The site on this jacalin-type lectin domain-containing protein from Musa (banana) mixes aromatic and aliphatic side chains with aspartates and exposed loop backbone. A binder must cover the nonpolar patches without depriving their polar neighbours of hydrogen bonds. Every structure and every change in binding described here comes from computation rather than measurement.

Target sequence: MAGVLEQGPWGGNGGKTWDMGQADHISNVKIHYNDAVFAFDFTFTVDGKKKTIHVGGDAPQYKEITLEEDEYFTFISGYFKTMWTTDVFITQLTLETNKGNTVSSDTNKIGSYFSLNLEDEGKILGFFGREGSTIDAIEAIGVYCTIPK

Starting minibinder, 80 residues: MASIEDFPPEILEKALALARRLADSVRVFPSPRGRLTYFLRRGEESAGPNILERDDSGRYVLTIFPKEDGKHPAVSIPLN

Predicted starting complex, target first:
């Protein structure tokens, strides 16, 4: 069995932590945004039970991806910077699957860049991060993953 | 997460009136910890989030955050 690693989190150190945990399958992700990433809805299965969790606040726009049974995320990238004279927040996020499908916040790519590409053999099992206390937006995101060899 | 209905109507009217002086478009959303987030837009330019909340003394306060990082501090405006 391949090991599970934590990669990240990328972003700010403020606010408070959130943690989806590891899933058997991630079936849906919504990214809520305005001028930065404000929230996620994650829908996933663990131990035969389907769950949906919400992290962060809310925002006027969102992008959504629904994954097929044999589909999983293999790539994450994004940007982060100090926003609104408060704390560091995720300004833009992109996820990609093993089938080449993507979901991105439709926001400007501003700030410091990060990426993780697991190629053909790795997969993202879950997400964790930080959400702001002053402004209810996403301060940081990281992944639980398996990695190739 | 707060509901818009958790705020008195006269407070919501005052908050909206202030927001409309700053923007052509105002969208309001519930937020954690009993807050509402106001997203403002003027033309194609999006302003950052603004927060309506009830403080420890029971007053309703709208906080306006600067659009540009580092330009000036946030401004808190009591509504009652």
């Amino acid at each position: 069995m391949a090991g599970v690693l934590e990669q990240g989190p990328w972003g700010g150190n403020g606010g408070k932590t959130w943690d989806m945990g590891q899933a058997d399958h991630i079936s849906n992700v919504k990214i809520h945004y305005n001028d930065a990433v404000f929230a996620f809805d994650f829908t996933f299965t663990v131990d035969g039970k389907k769950k949906t969790i919400h992290v962060g606040g809310d925002a006027p726009q969102y992008k959504e991806i629904t994954l097929e049974e044999d589909e999983y995320f293999t790539f994450i990238s994004g940007y982060f910077k100090t926003m609104w004279t408060t704390d560091v927040f995720i300004t833009q996020l992109t996820l990609e699957t093993n089938k080449g499908n993507t979901v991105s916040s439709d926001t400007n790519k501003i700030g410091s860049y990060f990426s993780l590409n697991l190629e053909d053999e790795g997969k993202i099992l879950g997400f964790f991060g930080r959400e702001g206390s002053t402004i209810d937006a996403i301060e940081a995101i990281g992944v639980y993953c398996t990695i190739p060899k | 997460m707060a509901s818009i209905e958790d705020f008195p109507p006269e407070i919501l009217e005052k908050a909206l009136a202030l927001a409309r002086r700053l923007a052509d478009s105002v969208r309001v959303f519930p937020s954690p910890r009993g807050r509402l987030t106001y997203f403002l837009r003027r033309g194609e330019e999006s302003a950052g989030p603004n927060i309506l909340e009830r403080d420890d003394s029971g007053r309703y306060v709208l906080t306006i955050f600067p659009k540009e990082d580092g330009k000036h501090p946030a401004v808190s405006i009591p509504l009652n």

The binder initially presents four strands and their loops. Its Phe29 and Phe39 lie against target Asp58, Ala59 and Pro60, its Arg33 and Arg35 form salt bridges with target Asp136, and its Pro49 and Phe65 meet target Ile135. Each step edits the baseline, meaning the best design so far, and all edits are in the binder.

## Step 1: P30R+F39W+S46N+P66F

The predicted binding call for P30R+F39W+S46N+P66F is a large loss. The variant cannot be placed reliably, so its contacts are unknown. Tryptophan may crowd the second-strand position where binder Phe39 meets target Phe38 and Pro60, but any of the edits could contribute. The baseline stays.

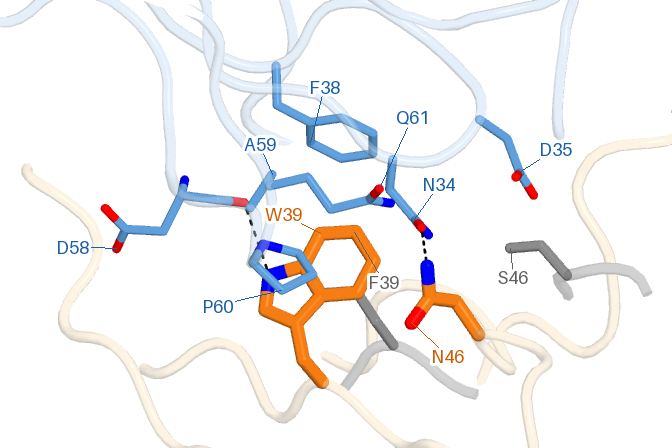
F39W and S46N near target Asn34, Asp35, Phe38 and Pro60, with old side chains gray, new ones orange and target residues blue. Here and below, any dashes link polar atoms that lie close in one sampled model; the text follows the consensus of the predictions, so the two can differ.

## Step 2: F29V+I64H+K67P+D69P

If we introduce F29V+I64H+K67P+D69P, we see tighter predicted binding, and this becomes the baseline. In the binder's loop, Pro69 rests against target Met83, replacing the aspartate's contact with target Thr82 and hydrogen bond to target Thr85. The smaller Val29 keeps only target Asp58, Pro67 grazes target Trp84, and His64 makes no lasting contact. Binder Ser46 gains a hydrogen bond to target Asp35. The prolines may stiffen the loop, though no edit is isolated.

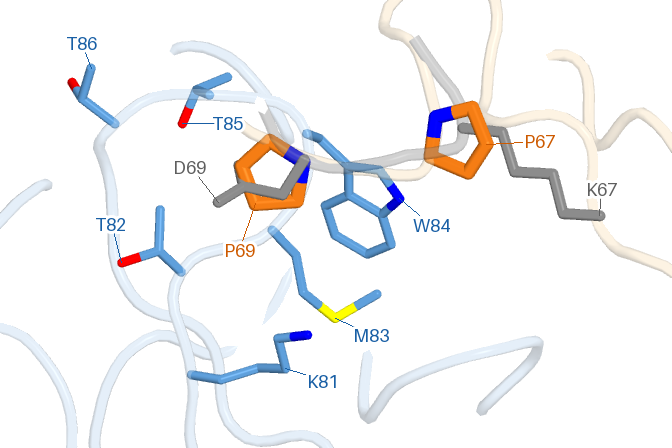
D69P and K67P beside target Thr82, Met83, Trp84 and Thr85.

## Step 3: R33Y

Against the target, the R33Y form is predicted to perform worse than the baseline and is dropped. Binder Arg33, in a loop, pairs with target Asp136 and hydrogen-bonds to the backbone of target Ser133. Tyrosine gives up both, instead touching target Lys16, Glu131 and Asp136 and hydrogen-bonding to that glutamate. The salt bridge and backbone bond seem to outweigh arginine's repulsion from target Lys16.

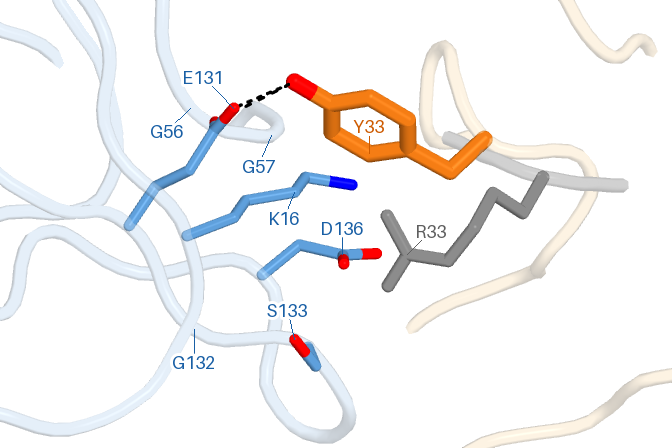
R33Y with target Lys16, Glu131, Ser133 and Asp136.

## Step 4: R27P+P30D+S46E+P69E

The computed call for R27P+P30D+S46E+P69E is a large loss, with no dependable binding geometry. Binder positions 30 and 46 lie near target Asp58 and Asp35, so acids there may be repelled. Proline could also disturb the first strand, and Glu69 replaces a nonpolar partner of target Met83. None of these edits is kept.

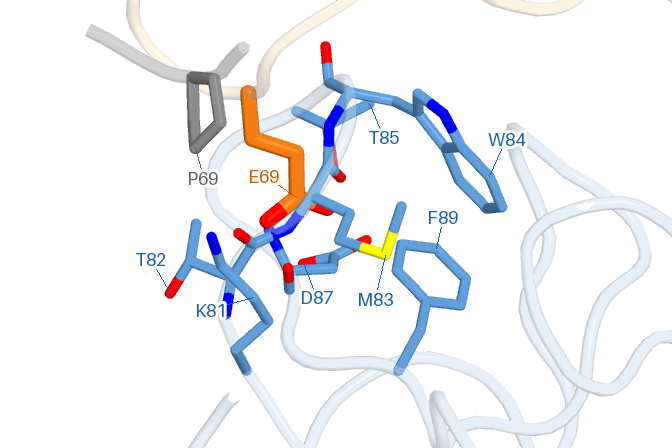
P69E, laid onto the earlier design's pose, near target Lys81, Met83 and Trp84.

## Step 5: P32M+F39Y+S46H+E68Y

With P32M+F39Y+S46H+E68Y, we expect much looser binding, and the baseline stands. The model finds no trustworthy arrangement. Larger side chains replace binder Pro32, Phe39 and Ser46, which adjoin target Gly57, Phe38 and Asp35 respectively, so crowding is a plausible but unproven cause.

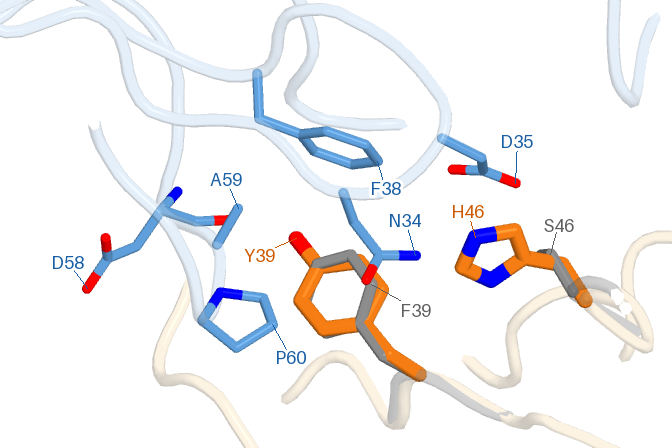
F39Y and S46H, laid onto the earlier design's pose, near target Asn34, Asp35 and Phe38.

## Step 6: E68D

The E68D form performs better than the baseline in the prediction and replaces it. The edit shortens an acidic side chain between the binder's new loop prolines. Neither residue holds a persistent target contact, so the contacts do not explain the gain.

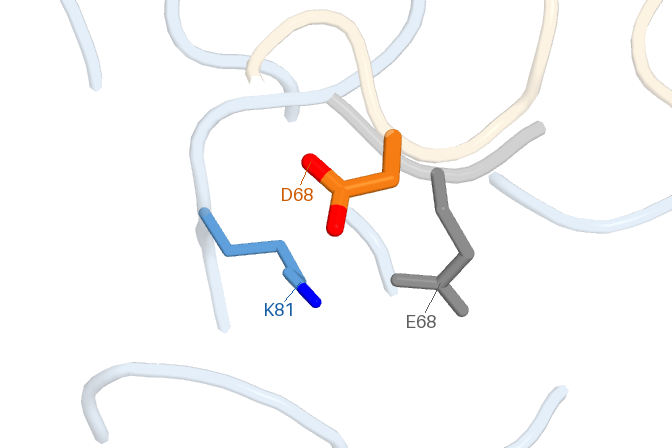
E68D with target Lys81.

## Step 7: R27D

The predicted call for R27D is a loss, so arginine stays. Both side chains reach from the binder's first strand to target Pro60, and the neighbouring contact with target Asp136 shifts from binder Pro32 to Ser31. Reversing the charge may be unfavourable near an aspartate-rich site, although no salt bridge is lost.

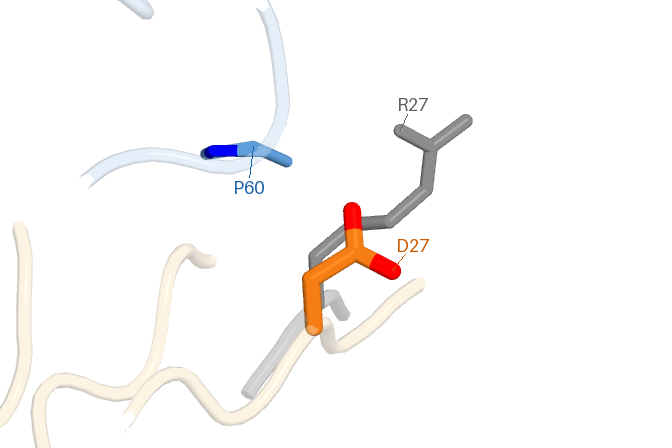
R27D beside target Pro60.

## Step 8: R27L+R35F+S46T+P66L

If we introduce R27L+R35F+S46T+P66L, modelled binding is much looser, and the edits are discarded. No reliable complex emerges. Binder Arg35, on the second strand, pairs with target Asp136 and hydrogen-bonds to the backbone of target Ser133 and Thr134. A phenylalanine side chain can do neither, making it a likely contributor, though it is not tested alone.

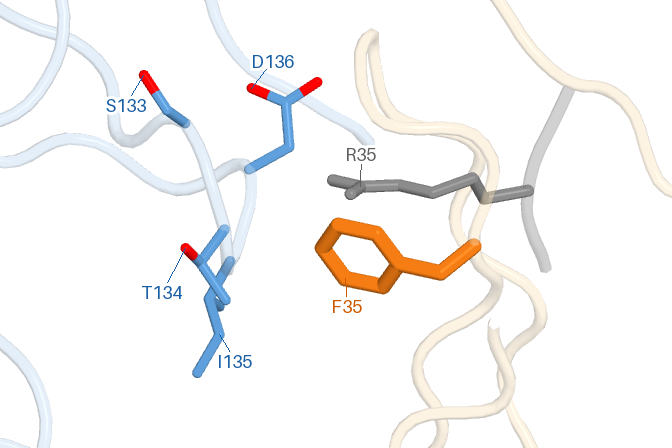
R35F with target Ser133, Thr134 and Asp136.

## Step 9: R27K+P49L+P66F

Against the target, R27K+P49L+P66F is predicted to outperform the baseline and is carried forward. On the binder's third strand, Pro49 by now touches only target Trp84, whereas Leu49 also reaches target Phe38 and Ile135. Lys27 preserves the positive charge and the contact with target Pro60, while Phe66 only brushes target Trp84. Binder Arg41 gains a hydrogen bond to the backbone of target Asn34. Fuller nonpolar coverage may help, but the credit belongs to the edits jointly.

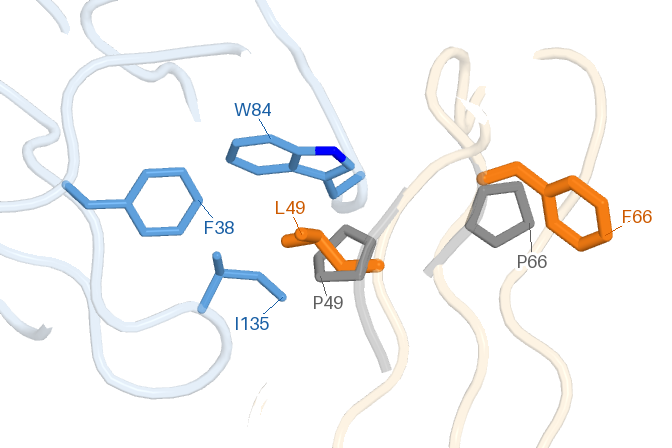
P49L and P66F with target Phe38, Trp84 and Ile135.

## Step 10: F39Q+F65R+F66H

The computed call for F39Q+F65R+F66H is a large loss, leaving the baseline unchanged. The variant's placement is too uncertain to read. Polar groups replace binder Phe39, against target Phe38 and Pro60, and binder Phe65, against target Trp84 and Ile135, which probably weakens both nonpolar patches.

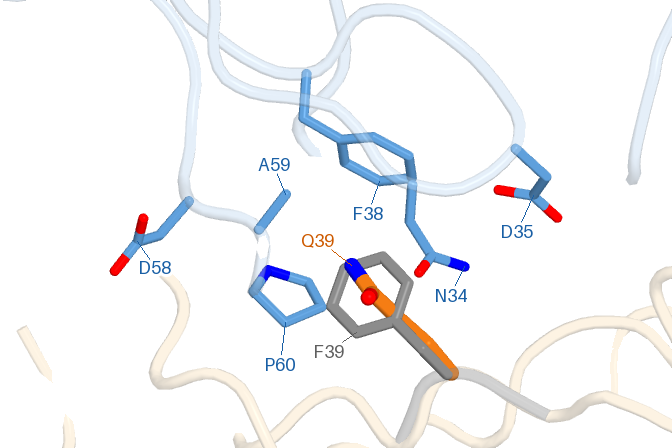
F39Q, laid onto the earlier design's pose, near target Asn34, Phe38 and Pro60.

## Step 11: F65V+F66V+P69T

Introducing F65V+F66V+P69T gives much looser predicted binding, and the set is dropped. On the binder's fourth strand, Val65 retains target Trp84 and Ile135 but no longer reaches target Thr85 or Thr134. Thr69 loses proline's contacts with target Met83, Trp84 and Thr85, while position 66 remains peripheral. Binder Arg35, Arg41 and Pro67 also lose hydrogen bonds to target backbone, suggesting a wider loosening.

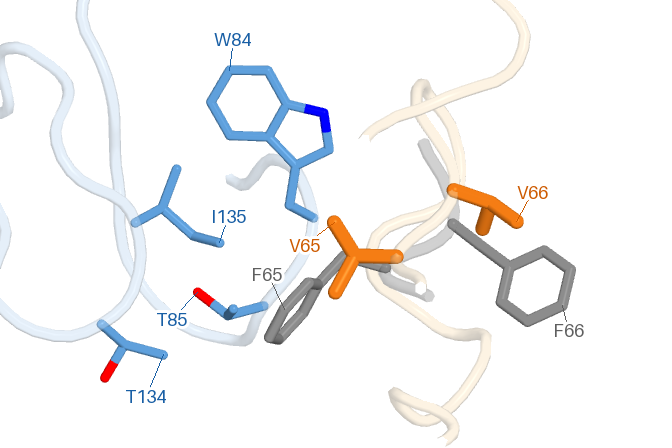
F65V and F66V with target Trp84, Thr85, Thr134 and Ile135.

## Step 12: S46R

The S46R form is expected to perform far worse than the baseline, so serine stays. Binder Ser46, on the third strand, hydrogen-bonds to target Asp35. Arginine still touches that aspartate but forms no salt bridge, bonding instead to the backbone of target Asn34. Binder Arg41 loses its bond to that residue, and binder Pro67 its backbone bond to target Trp84. A compact donor appears to fit better than a long cation.

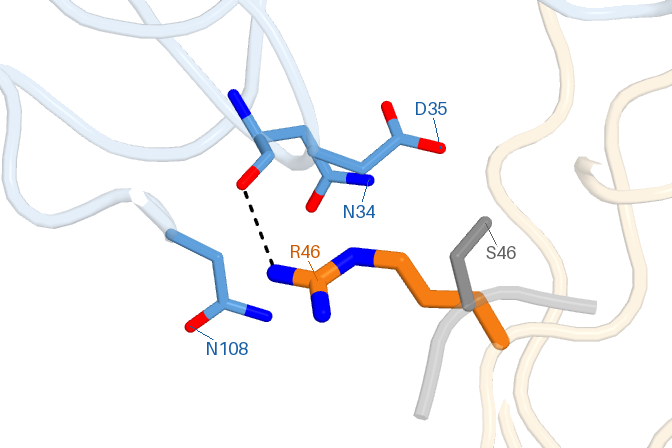
S46R with target Asn34 and Asp35.

## Step 13: F65T+F66L+P69F

The predicted call for F65T+F66L+P69F is a large loss, without a credible bound model, and the baseline holds. Threonine offers less surface to target Trp84 and Ile135, while phenylalanine replaces the compact proline beside target Met83. As in step 11, binder positions 65, 66 and 69 change together, so their effects cannot be separated.

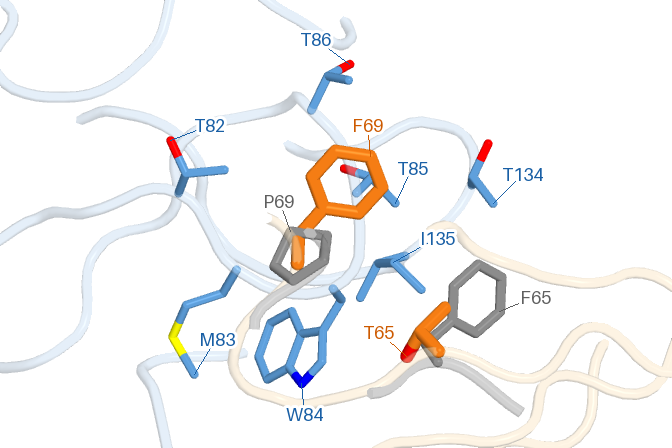
P69F and F65T with target Met83, Trp84, Thr85 and Ile135.

## Step 14: F39H

If we introduce F39H, computed binding is much looser, and phenylalanine is retained. Histidine keeps the contacts with target Asn34, Phe38, Ala59 and Pro60 and adds hydrogen bonds to target Asn34 and the backbone of target Asp58. Farther away, binder Pro67 loses its backbone bond to target Trp84. The new bonds may not repay the cost of burying a polar ring.

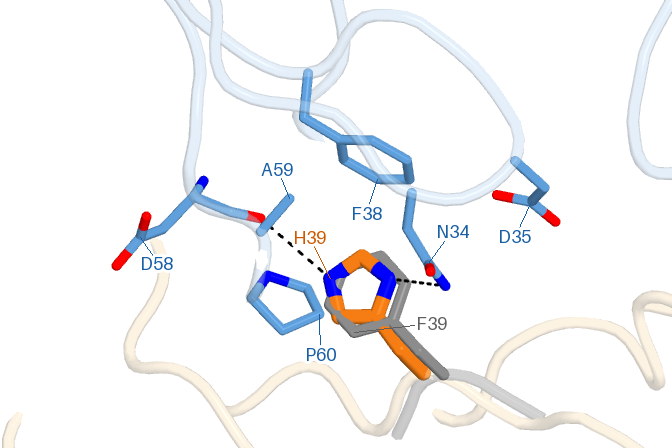
F39H with target Asn34, Phe38, Asp58 and Pro60.

## Step 15: L49V

Against the target, the L49V form is predicted to perform on a par with the baseline, which keeps leucine. Valine still touches target Trp84 but falls short of target Phe38 and Ile135. Those extra contacts therefore seem dispensable, which cautions against attributing the gain in step 9 to them.

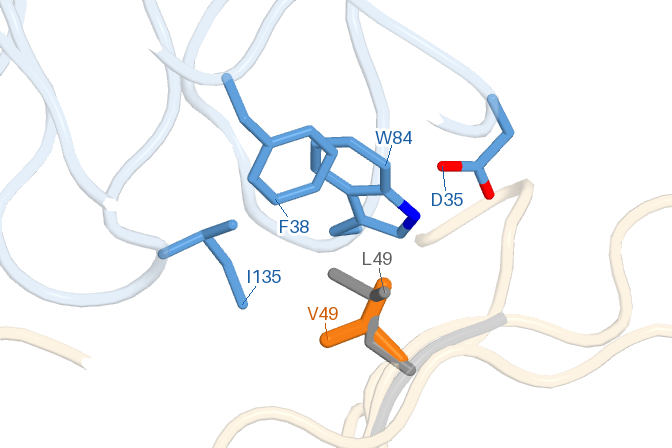
L49V with target Phe38, Trp84 and Ile135.

## Step 16: F39G

The modelled call for F39G is a large loss, and the edit is not kept. No convincing complex is found. Glycine removes the ring that covers target Phe38, Ala59 and Pro60 and may also destabilize the binder's strand. Together with F39H, this suggests that the position needs both bulk and nonpolar character.

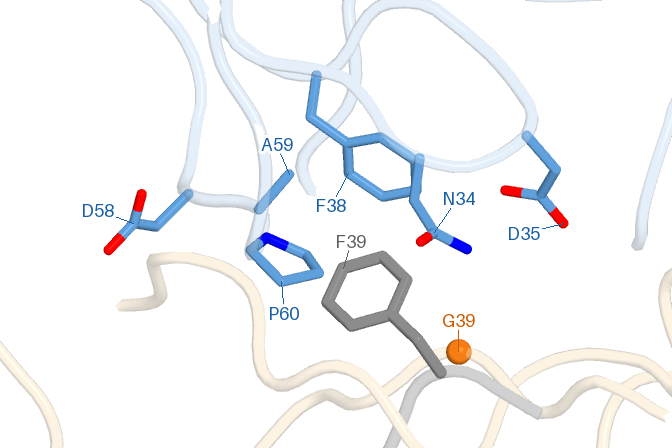
F39G, laid onto the earlier design's pose, near target Phe38, Ala59 and Pro60.

## The resulting design

The best design is the baseline from step 9, carrying R27K+F29V+P49L+I64H+P66F+K67P+E68D+D69P. It is predicted to bind far better than the starting design, with a confidently modelled interface.

Final sequence: MASIEDFPPEILEKALALARRLADSVKVVPSPRGRLTYFLRRGEESAGLNILERDDSGRYVLTHFFPDPGKHPAVSIPLN

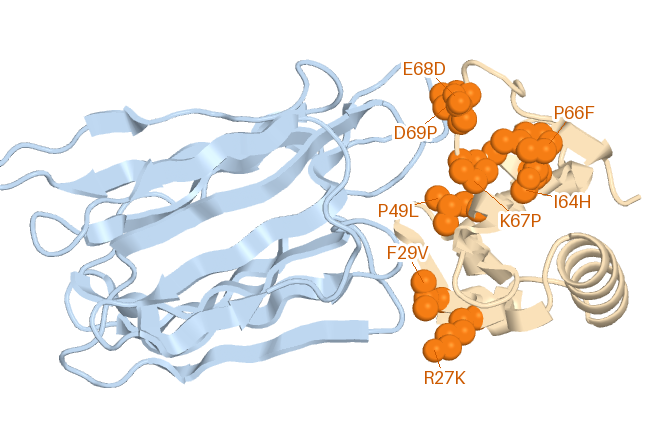
The final complex, with the target pale blue, the binder pale orange and side chains that differ from the start as orange spheres.

## What the predictions favor

The predictions favor nonpolar coverage flanked by well-placed polar bonds. Binder position 39 prefers phenylalanine against target Phe38, Ala59 and Pro60. Binder Phe65 spans target Trp84, Thr85, Thr134 and Ile135, though its importance rests on combined edits, and position 49 accepts either leucine or valine beside target Trp84.

Arginines at binder positions 33 and 35 suit target Asp136 and the adjacent backbone, with direct evidence for Arg33. The small Ser46 suits target Asp35, and binder position 27 prefers a basic residue to aspartate. The binder's Pro67, Asp68 and Pro69 form the favored loop along target Met83 to Thr85, although only Asp68 is tested alone.

The changes to avoid are a polar or missing side chain at binder position 39, a long residue such as arginine at 46, an acid at 27, and loss of the salt bridges to target Asp136. Shrinking binder Phe65 while replacing Pro69 is also disfavored.